The target is a DUF4176 domain-containing protein from an unclassified Ligilactobacillus.

Target sequence, possibly one domain of the protein: MLPIGSIVKTKFSKNDSKLIIVSIMPESTMSGEKGYYDYGAFLYPIGQMGDEMAFFNDDDVTEVVYKGYDDNQWRKFDEYVVGQINKGEVKIPHLTAKEREE

Starting nanobody binder, numbered sequentially along the chain: QVQLQESGGGLVQAGGSLKLSCTASGLLFFLYGMGWFRQIARKKREFVASILPFDGRTNYLDSVKGRFIISRDDAKNTLYLQMNSLKPEDTAVYYCAAARSFNIRKIDSKYGYWGQGTQVTVSS

This is the structural model for those sequences.
Amino acid sequence: MLPIGSIVKTKFSKNDSKLIIVSIMPESTMSGEKGYYDYGAFLYPIGQMGDEMAFFNDDDVTEVVYKGYDDNQWRKFDEYVVGQINKGEVKIPHLTAKEREE
Amino acid sequence: QVQLQESGGGLVQAGGSLKLSCTASGLLFFLYGMGWFRQIARKKREFVASILPFDGRTNYLDSVKGRFIISRDDAKNTLYLQMNSLKPEDTAVYYCAAARSFNIRKIDSKYGYWGQGTQVTVSS
Repeated sequence: MLPIGSIVKTKFSKNDSKLIIVSIMPESTMSGEKGYYDYGAFLYPIGQMGDEMAFFNDDDVTEVVYKGYDDNQWRKFDEYVVGQINKGEVKIPHLTAKEREE
Repeated sequence: QVQLQESGGGLVQAGGSLKLSCTASGLLFFLYGMGWFRQIARKKREFVASILPFDGRTNYLDSVKGRFIISRDDAKNTLYLQMNSLKPEDTAVYYCAAARSFNIRKIDSKYGYWGQGTQVTVSS
């Protein structure tokens, strides 16, 4: 998975806009369906402007503009998360990202 | 929706043992720090024990240290509290709580999700 602080473009990006990843495995009740996404992000470079967060998955990423801080602490956490997913210990659905409506 | 459900409470004689369970749904349990709190009648709810996700570090209220053992089973989304050498002063409603945190949390307002509680009564 991409570390926090990574800057990406997604298939939902408009006008070449970029997102900065600030959350890993966010849980969401905003989709009408309880589950999780791979990432939560804010618009780069502004960041959090309110309670709006963009949610998306690895397969929604079209470009990694900048990879965030990638150290041993991140790698251990990434291995832990991936290990839990592969063991089938995740009990809520992996949600599909949708383009946000105005 | 997130739900935490305690079970395993009851009446036990002093010196006896009970094992509490808390099952969780609607969350990524392996990302949550879990805690037990208890409320003695007409007193503030107090921290009993906590266990972190990932490394499993634990912390205990001094008065229960060595008698109570917190544990978790991430495959079953279940938190446990083994309570040994029970004393009448352990009589309380015991609550399961969850916070998405990798830091020890001893303050109840730091926990975002709560169970409904299970009664433990220790008779002399």

All structures and effects on binding here are a structure prediction model's presumably sensible guesses, and none has been measured.

Q: Round 1 pairs F30N in the binder's CDR1 loop with P53Y in CDR2. F30 rests against target Y80, V81 and Q84, with a backbone hydrogen bond to Y80, which P53 only grazes. How does the pair fare?

A: It comes out far behind in the prediction, so the starting design remains the parent, the best design so far. The model finds no convincing placement. Losing the phenyl ring against the target's helix may be responsible, but so may replacing the proline.

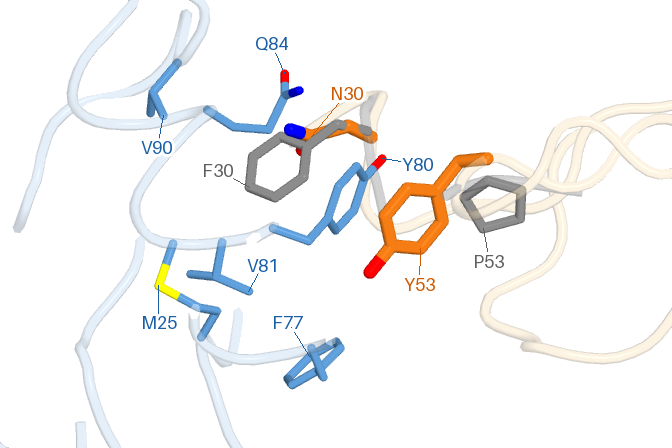
F30N and P53Y overlaid on the parent's pose, with old side chains gray, new ones orange, and target residues including Y80, V81 and Q84 blue. Each close-up shows one of several predicted models, with close polar atoms joined by dashes; the text goes by what most predictions agree on, which may be fewer bonds.

Q: In round 2, the substitution is F102R in CDR3, where the phenylalanine leans on target F77. What does arginine do there?

A: It is expected to hurt, and is dropped. R102 makes no lasting contact with the target, suggesting that a charged group is a poor partner for F77 here.

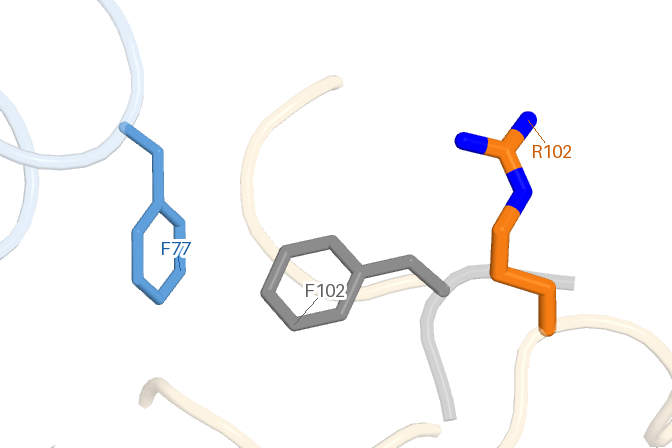
F102R beside target F77.

Q: Round 3 combines L31Q and F54Y. Binder L31 sits against target M25 and F77, while F54 meets target K76 and Y80 and has a backbone hydrogen bond to Y80. What follows from making both more polar?

A: By the model, the variant is much less likely to bind, and the parent stays. No reliable pose emerges. Burying an amide or hydroxyl without a partner could be costly, though the two substitutions cannot be separated.

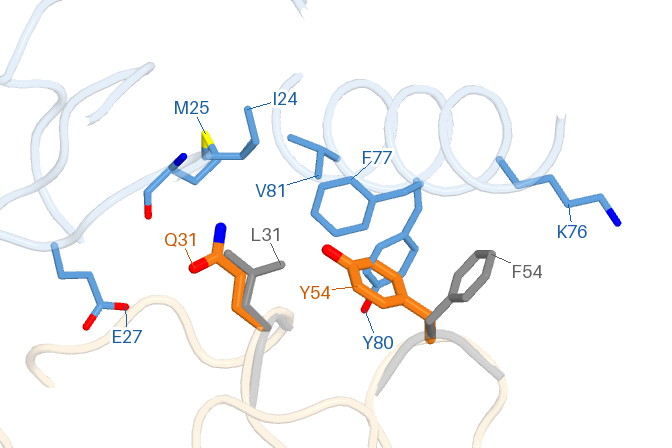
L31Q and F54Y on the parent's pose, with target M25, K76, F77 and Y80.

Q: Binder L27, in CDR1, only brushes target E27 and I92. What happens with L27R in round 4?

A: The prediction puts it far behind the parent, with no dependable placement. Such light contacts do not explain so large a loss; perhaps the leucine helps shape CDR1.

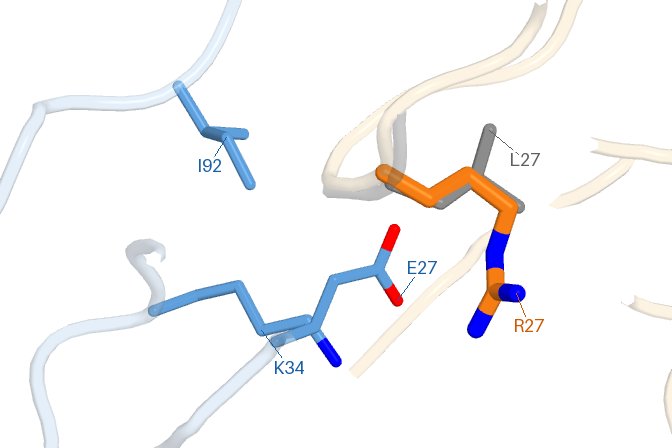
L27R near target E27, K34 and I92.

Q: Round 5 tries L31R alone, replacing the leucine that touches target M25 and F77. How does it compare with the parent?

A: It is expected to hurt badly and is discarded. The model cannot settle on a complex. Methionine and phenylalanine form a greasy surface that probably cannot repay the cost of stripping water from arginine.

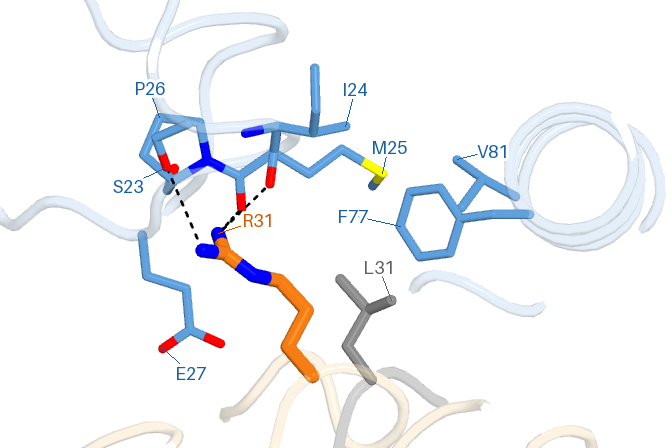
L31R among target residues including M25, E27 and F77.

Q: Binder R100, in CDR3, hydrogen bonds to the backbone of target I24 and M25 and forms a salt bridge with E27. What does R100N do in round 6?

A: Binding becomes far less likely by the model, so arginine stays. The variant has no trustworthy pose. Asparagine can donate hydrogen bonds, but it is neutral and probably too short to reach the same partners.

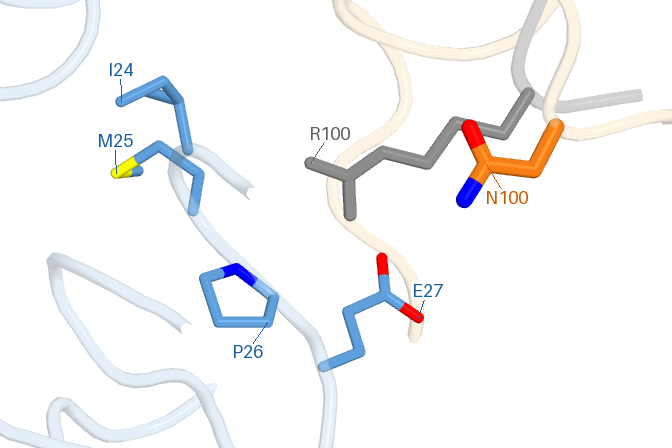
R100N with target I24, M25, P26 and E27.

Q: Round 7 makes F30N, F54P, R105F and D108E. Binder F30 and F54 both contact target Y80 and its helical neighbors, whereas R105 and D108 in CDR3 have no regular target partner. What is the result?

A: The set comes out far behind in the prediction and is not kept. With no clear pose to inspect, the loss of both rings around Y80 is a plausible cause, though no substitution is isolated.

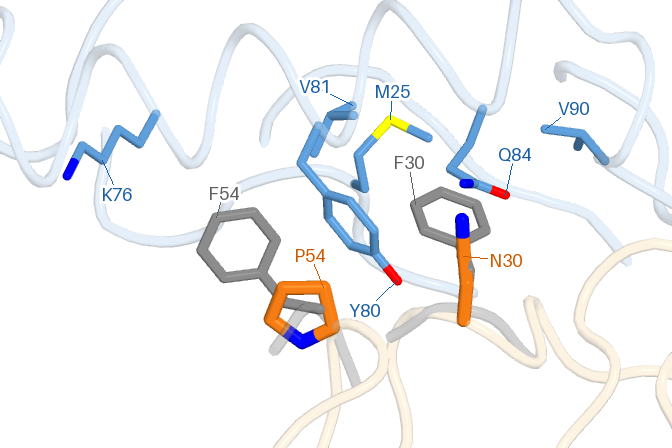
F30N and F54P on the parent's pose, with target K76, Y80, V81 and Q84.

Q: Round 8 makes just R105L and D108E, at binder positions without persistent target contact. Does the prediction move?

A: Yes, the pair is expected to help, and this variant becomes the parent. Neither new residue engages the target, but binder F30 gains contact with target E89 and V90, and framework residue A75 trades its packing against E89 for a backbone hydrogen bond. The effect may be indirect, through the shape of CDR3, and neither substitution can claim it alone.

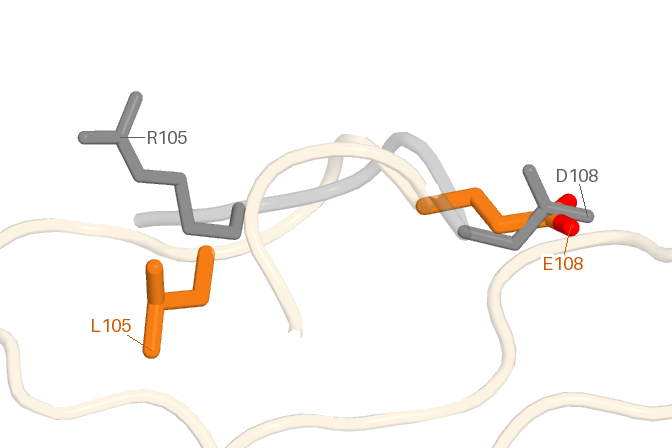
R105L and D108E, with no target residue close enough to draw.

Q: Binder L28 nestles among target M25, E27, Y36 and I92, with a backbone hydrogen bond to E27, and L31 touches target M25 and F77. How do L28M and L31S do in round 9?

A: They leave the design much less likely to bind, by the model, and both leucines stay. No credible placement is found. Serine may be too small and polar for this patch, and the more flexible methionine could also contribute.

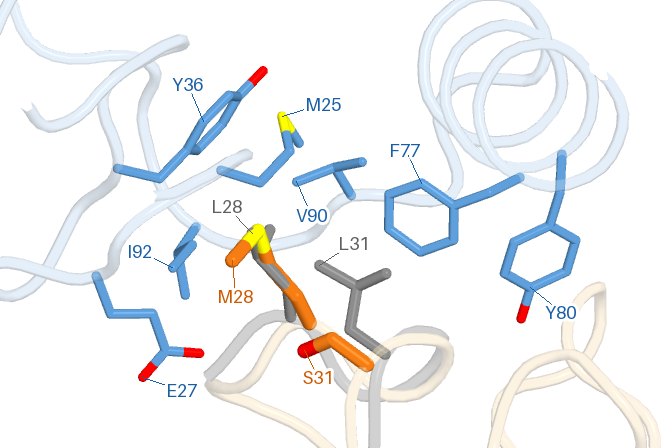
L28M and L31S with target residues including M25, Y36, F77 and I92.

Q: Round 10 applies F102R to the current parent, in which F102 contacts target Y80 as well as F77. What happens in this setting?

A: It again comes out behind in the prediction and is dropped. R102 merely skims target Q73. Binder F54 gains contact with target F77 and binder D74 a hydrogen bond to Y80, but the gains of F30 and A75 from round 8 disappear. Position 102 seems to prefer a nonpolar side chain.

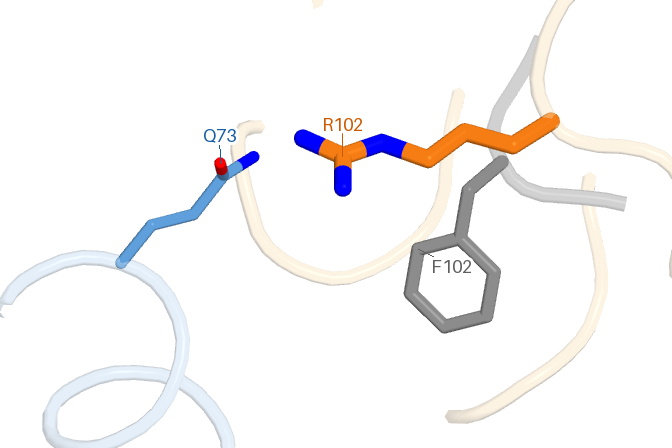
F102R near target Q73, with the parent overlaid on the new pose.

Q: In the parent, binder F54 lies against target Y80 and makes a backbone hydrogen bond to it. What does round 11's F54M bring?

A: The model finds it more likely to bind, making it the new parent. M54 keeps both interactions, so the contacts do not explain the gain. A flexible hydrophobic chain may simply fit the tyrosine more comfortably.

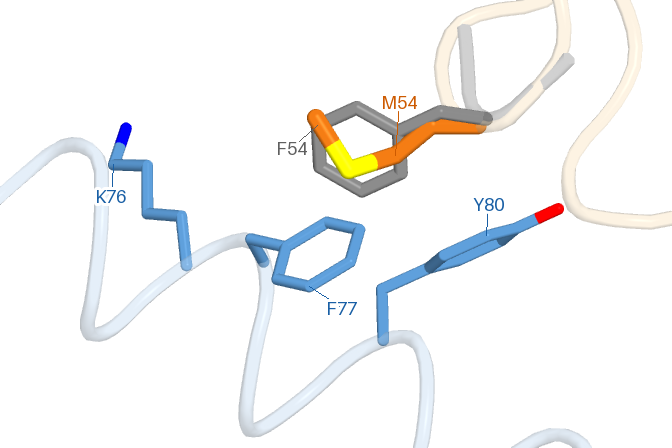
F54M with target K76, F77 and Y80.

Q: Round 12 introduces L27Y, L31F, Y32F and Y113W. Binder L27 grazes target E27 and I92, L31 meets M25 and F77, Y32 touches and hydrogen bonds to E27, and Y113 brushes K34. How do these aromatic replacements fare?

A: Together they are expected to hurt greatly, and none is carried forward. The pose is unresolved. Y32F removes the hydroxyl suited to target E27, and the larger rings may crowd the site, but the blame cannot be apportioned.

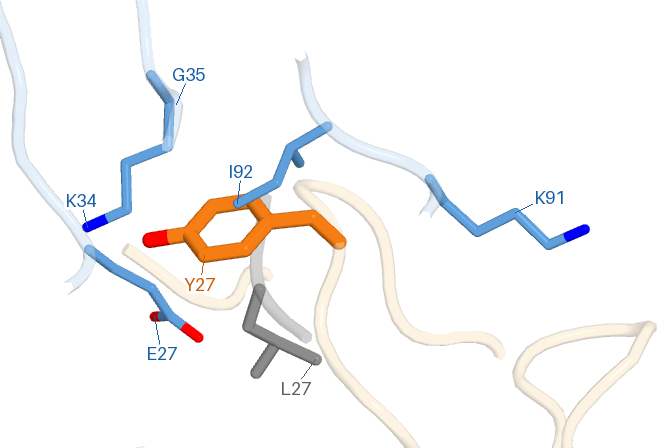
L27Y on the parent's pose, near target E27, K34 and I92.

Q: Round 13 brings in smaller side chains with L52A, F102L, K106V and Y113S. Binder F102 contacts target F77 and Y80, Y113 just reaches target K34, and L52 and K106 have no consistent target contact. What is the outcome?

A: This variant comes out ahead in the prediction and takes over as parent. L102 holds on to F77. Binder M54 adds target K76 and F77, F30 exchanges target E89 and V90 for V81, and L28 loses V90. The binder may sit better against the helix, although no single substitution can be credited.

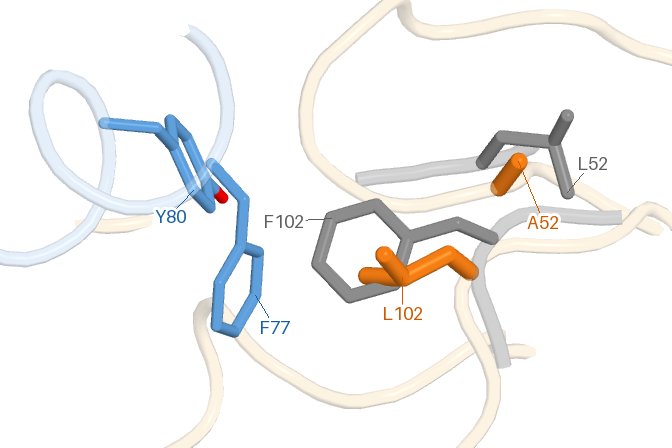
F102L and L52A with target F77 and Y80.

Q: Binder I104, in CDR3, has no stable contact with the target. What does I104A do in round 14?

A: It is expected to hurt, so isoleucine is retained. A104 also stays clear of the target, but binder M54 loses target K76 and L102 loses F77. The larger side chain may brace the loops from within the binder.

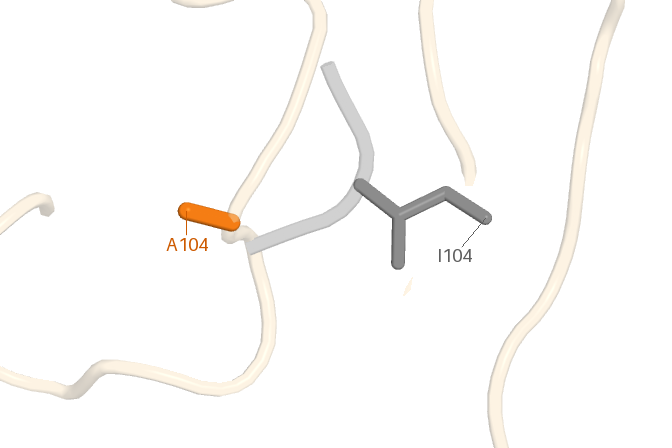
I104A with the parent overlaid on the new pose and no target residue close enough to draw.

Q: Round 15 tests L28F, at the leucine surrounded by target M25, E27, Y36 and I92. How does a ring compare?

A: By the model, it is far less likely to bind, and the parent stands. F28 keeps most partners and the backbone hydrogen bond, but touches target V90 instead of I92; binder F30 also picks up V90. That modest shift hardly explains the size of the loss, though the ring may fit the hollow poorly.

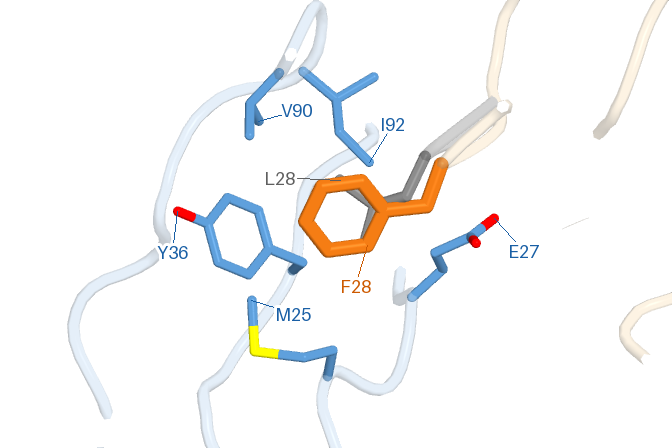
L28F with target M25, E27, Y36, V90 and I92.

Q: In round 16, G112S adds a small side chain at a CDR3 position with no sustained target contact. What changes?

A: The prediction is about level, and the parent is kept. S112 does not engage the target either, and the loop apparently has room for it.

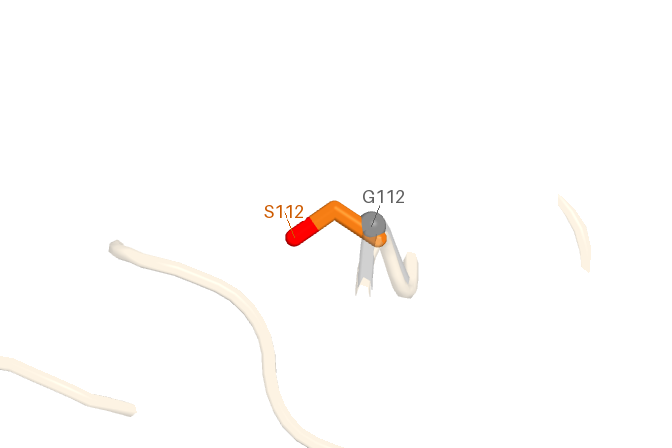
G112S, with no target residue near enough to show.

Q: Round 17 combines N103L and K110E, both at CDR3 positions lacking a regular target partner. What comes of a new hydrophobic group and a reversed charge?

A: The variant is about as likely to bind as the parent, by the model, and is not adopted. Neither new residue finds a target partner, which probably explains the indifference.

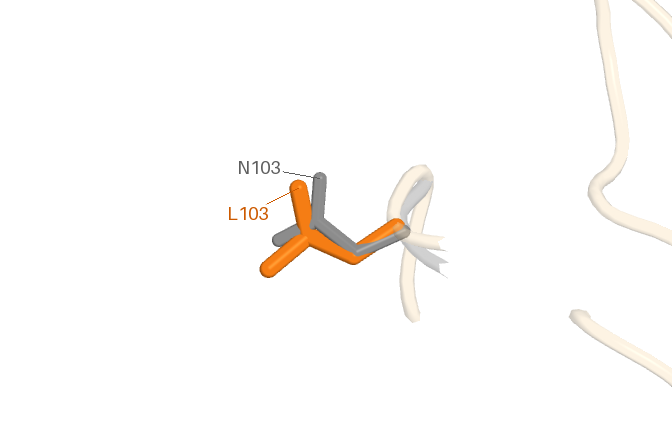
N103L, with no target residue within drawing range.

Q: Round 18 makes L28V and L31I. Binder L28 contacts target M25, E27, Y36 and I92, and L31 spans target M25 and F77. How do these close relatives of leucine do?

A: They come out far behind in the prediction, and the parent is unchanged. V28 keeps the backbone hydrogen bond but loses I92, while I31 loses M25. Binder F30 regains target E89 and V90, and A75 a backbone hydrogen bond to E89, without making up the difference. Both replacements branch nearer the backbone than leucine, so one or both may lack the shape to fill the site.

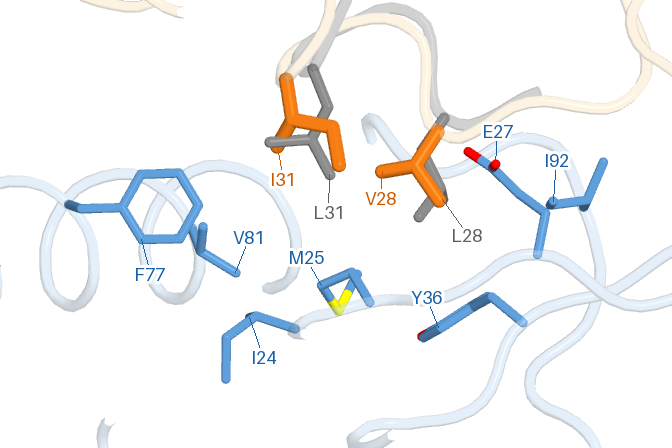
L28V and L31I with target residues including M25, Y36, F77 and I92.

The best design overall is the one from round 13, which carries L52A, F54M, F102L, R105L, K106V, D108E and Y113S. It comes out far ahead of the start in the prediction, and its interface is modelled with confidence.

Final sequence: QVQLQESGGGLVQAGGSLKLSCTASGLLFFLYGMGWFRQIARKKREFVASIAPMDGRTNYLDSVKGRFIISRDDAKNTLYLQMNSLKPEDTAVYYCAAARSLNILVIESKYGSWGQGTQVTVSS

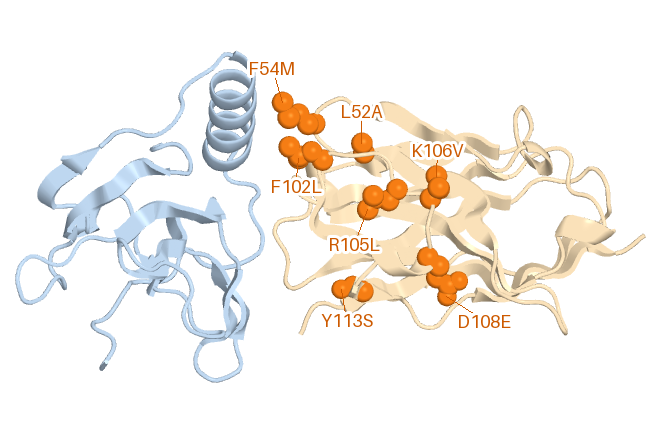
The final complex, with the target pale blue, the binder pale orange, and side chains that differ from the start as orange spheres.

The predictions favor a binder that covers the target's hydrophobic surface around M25, F77 and Y80 while giving E27 polar partners. In CDR1, that means leucine at 28, reaching target M25, Y36 and I92, and leucine at 31, bridging M25 and F77. Binder F30 lies along target Y80, V81 and Q84, and Y32 hydrogen bonds to E27, though neither was changed on its own. Position 100 favors arginine, which reaches both E27 and the target backbone at I24 and M25.

Against the helix, the favored side chains are nonpolar: methionine at binder position 54 for target K76, F77 and Y80, and leucine or phenylalanine at 102 for F77. Framework residues A75 and N77 add contact with target K91.

The model argues against arginine at binder positions 27, 31 and 102, a short neutral residue at 100, and reshaping the leucines at 28 and 31, even with other hydrophobic residues. It also favors keeping binder L27 and I104, which appear to matter despite having little or no contact with the target.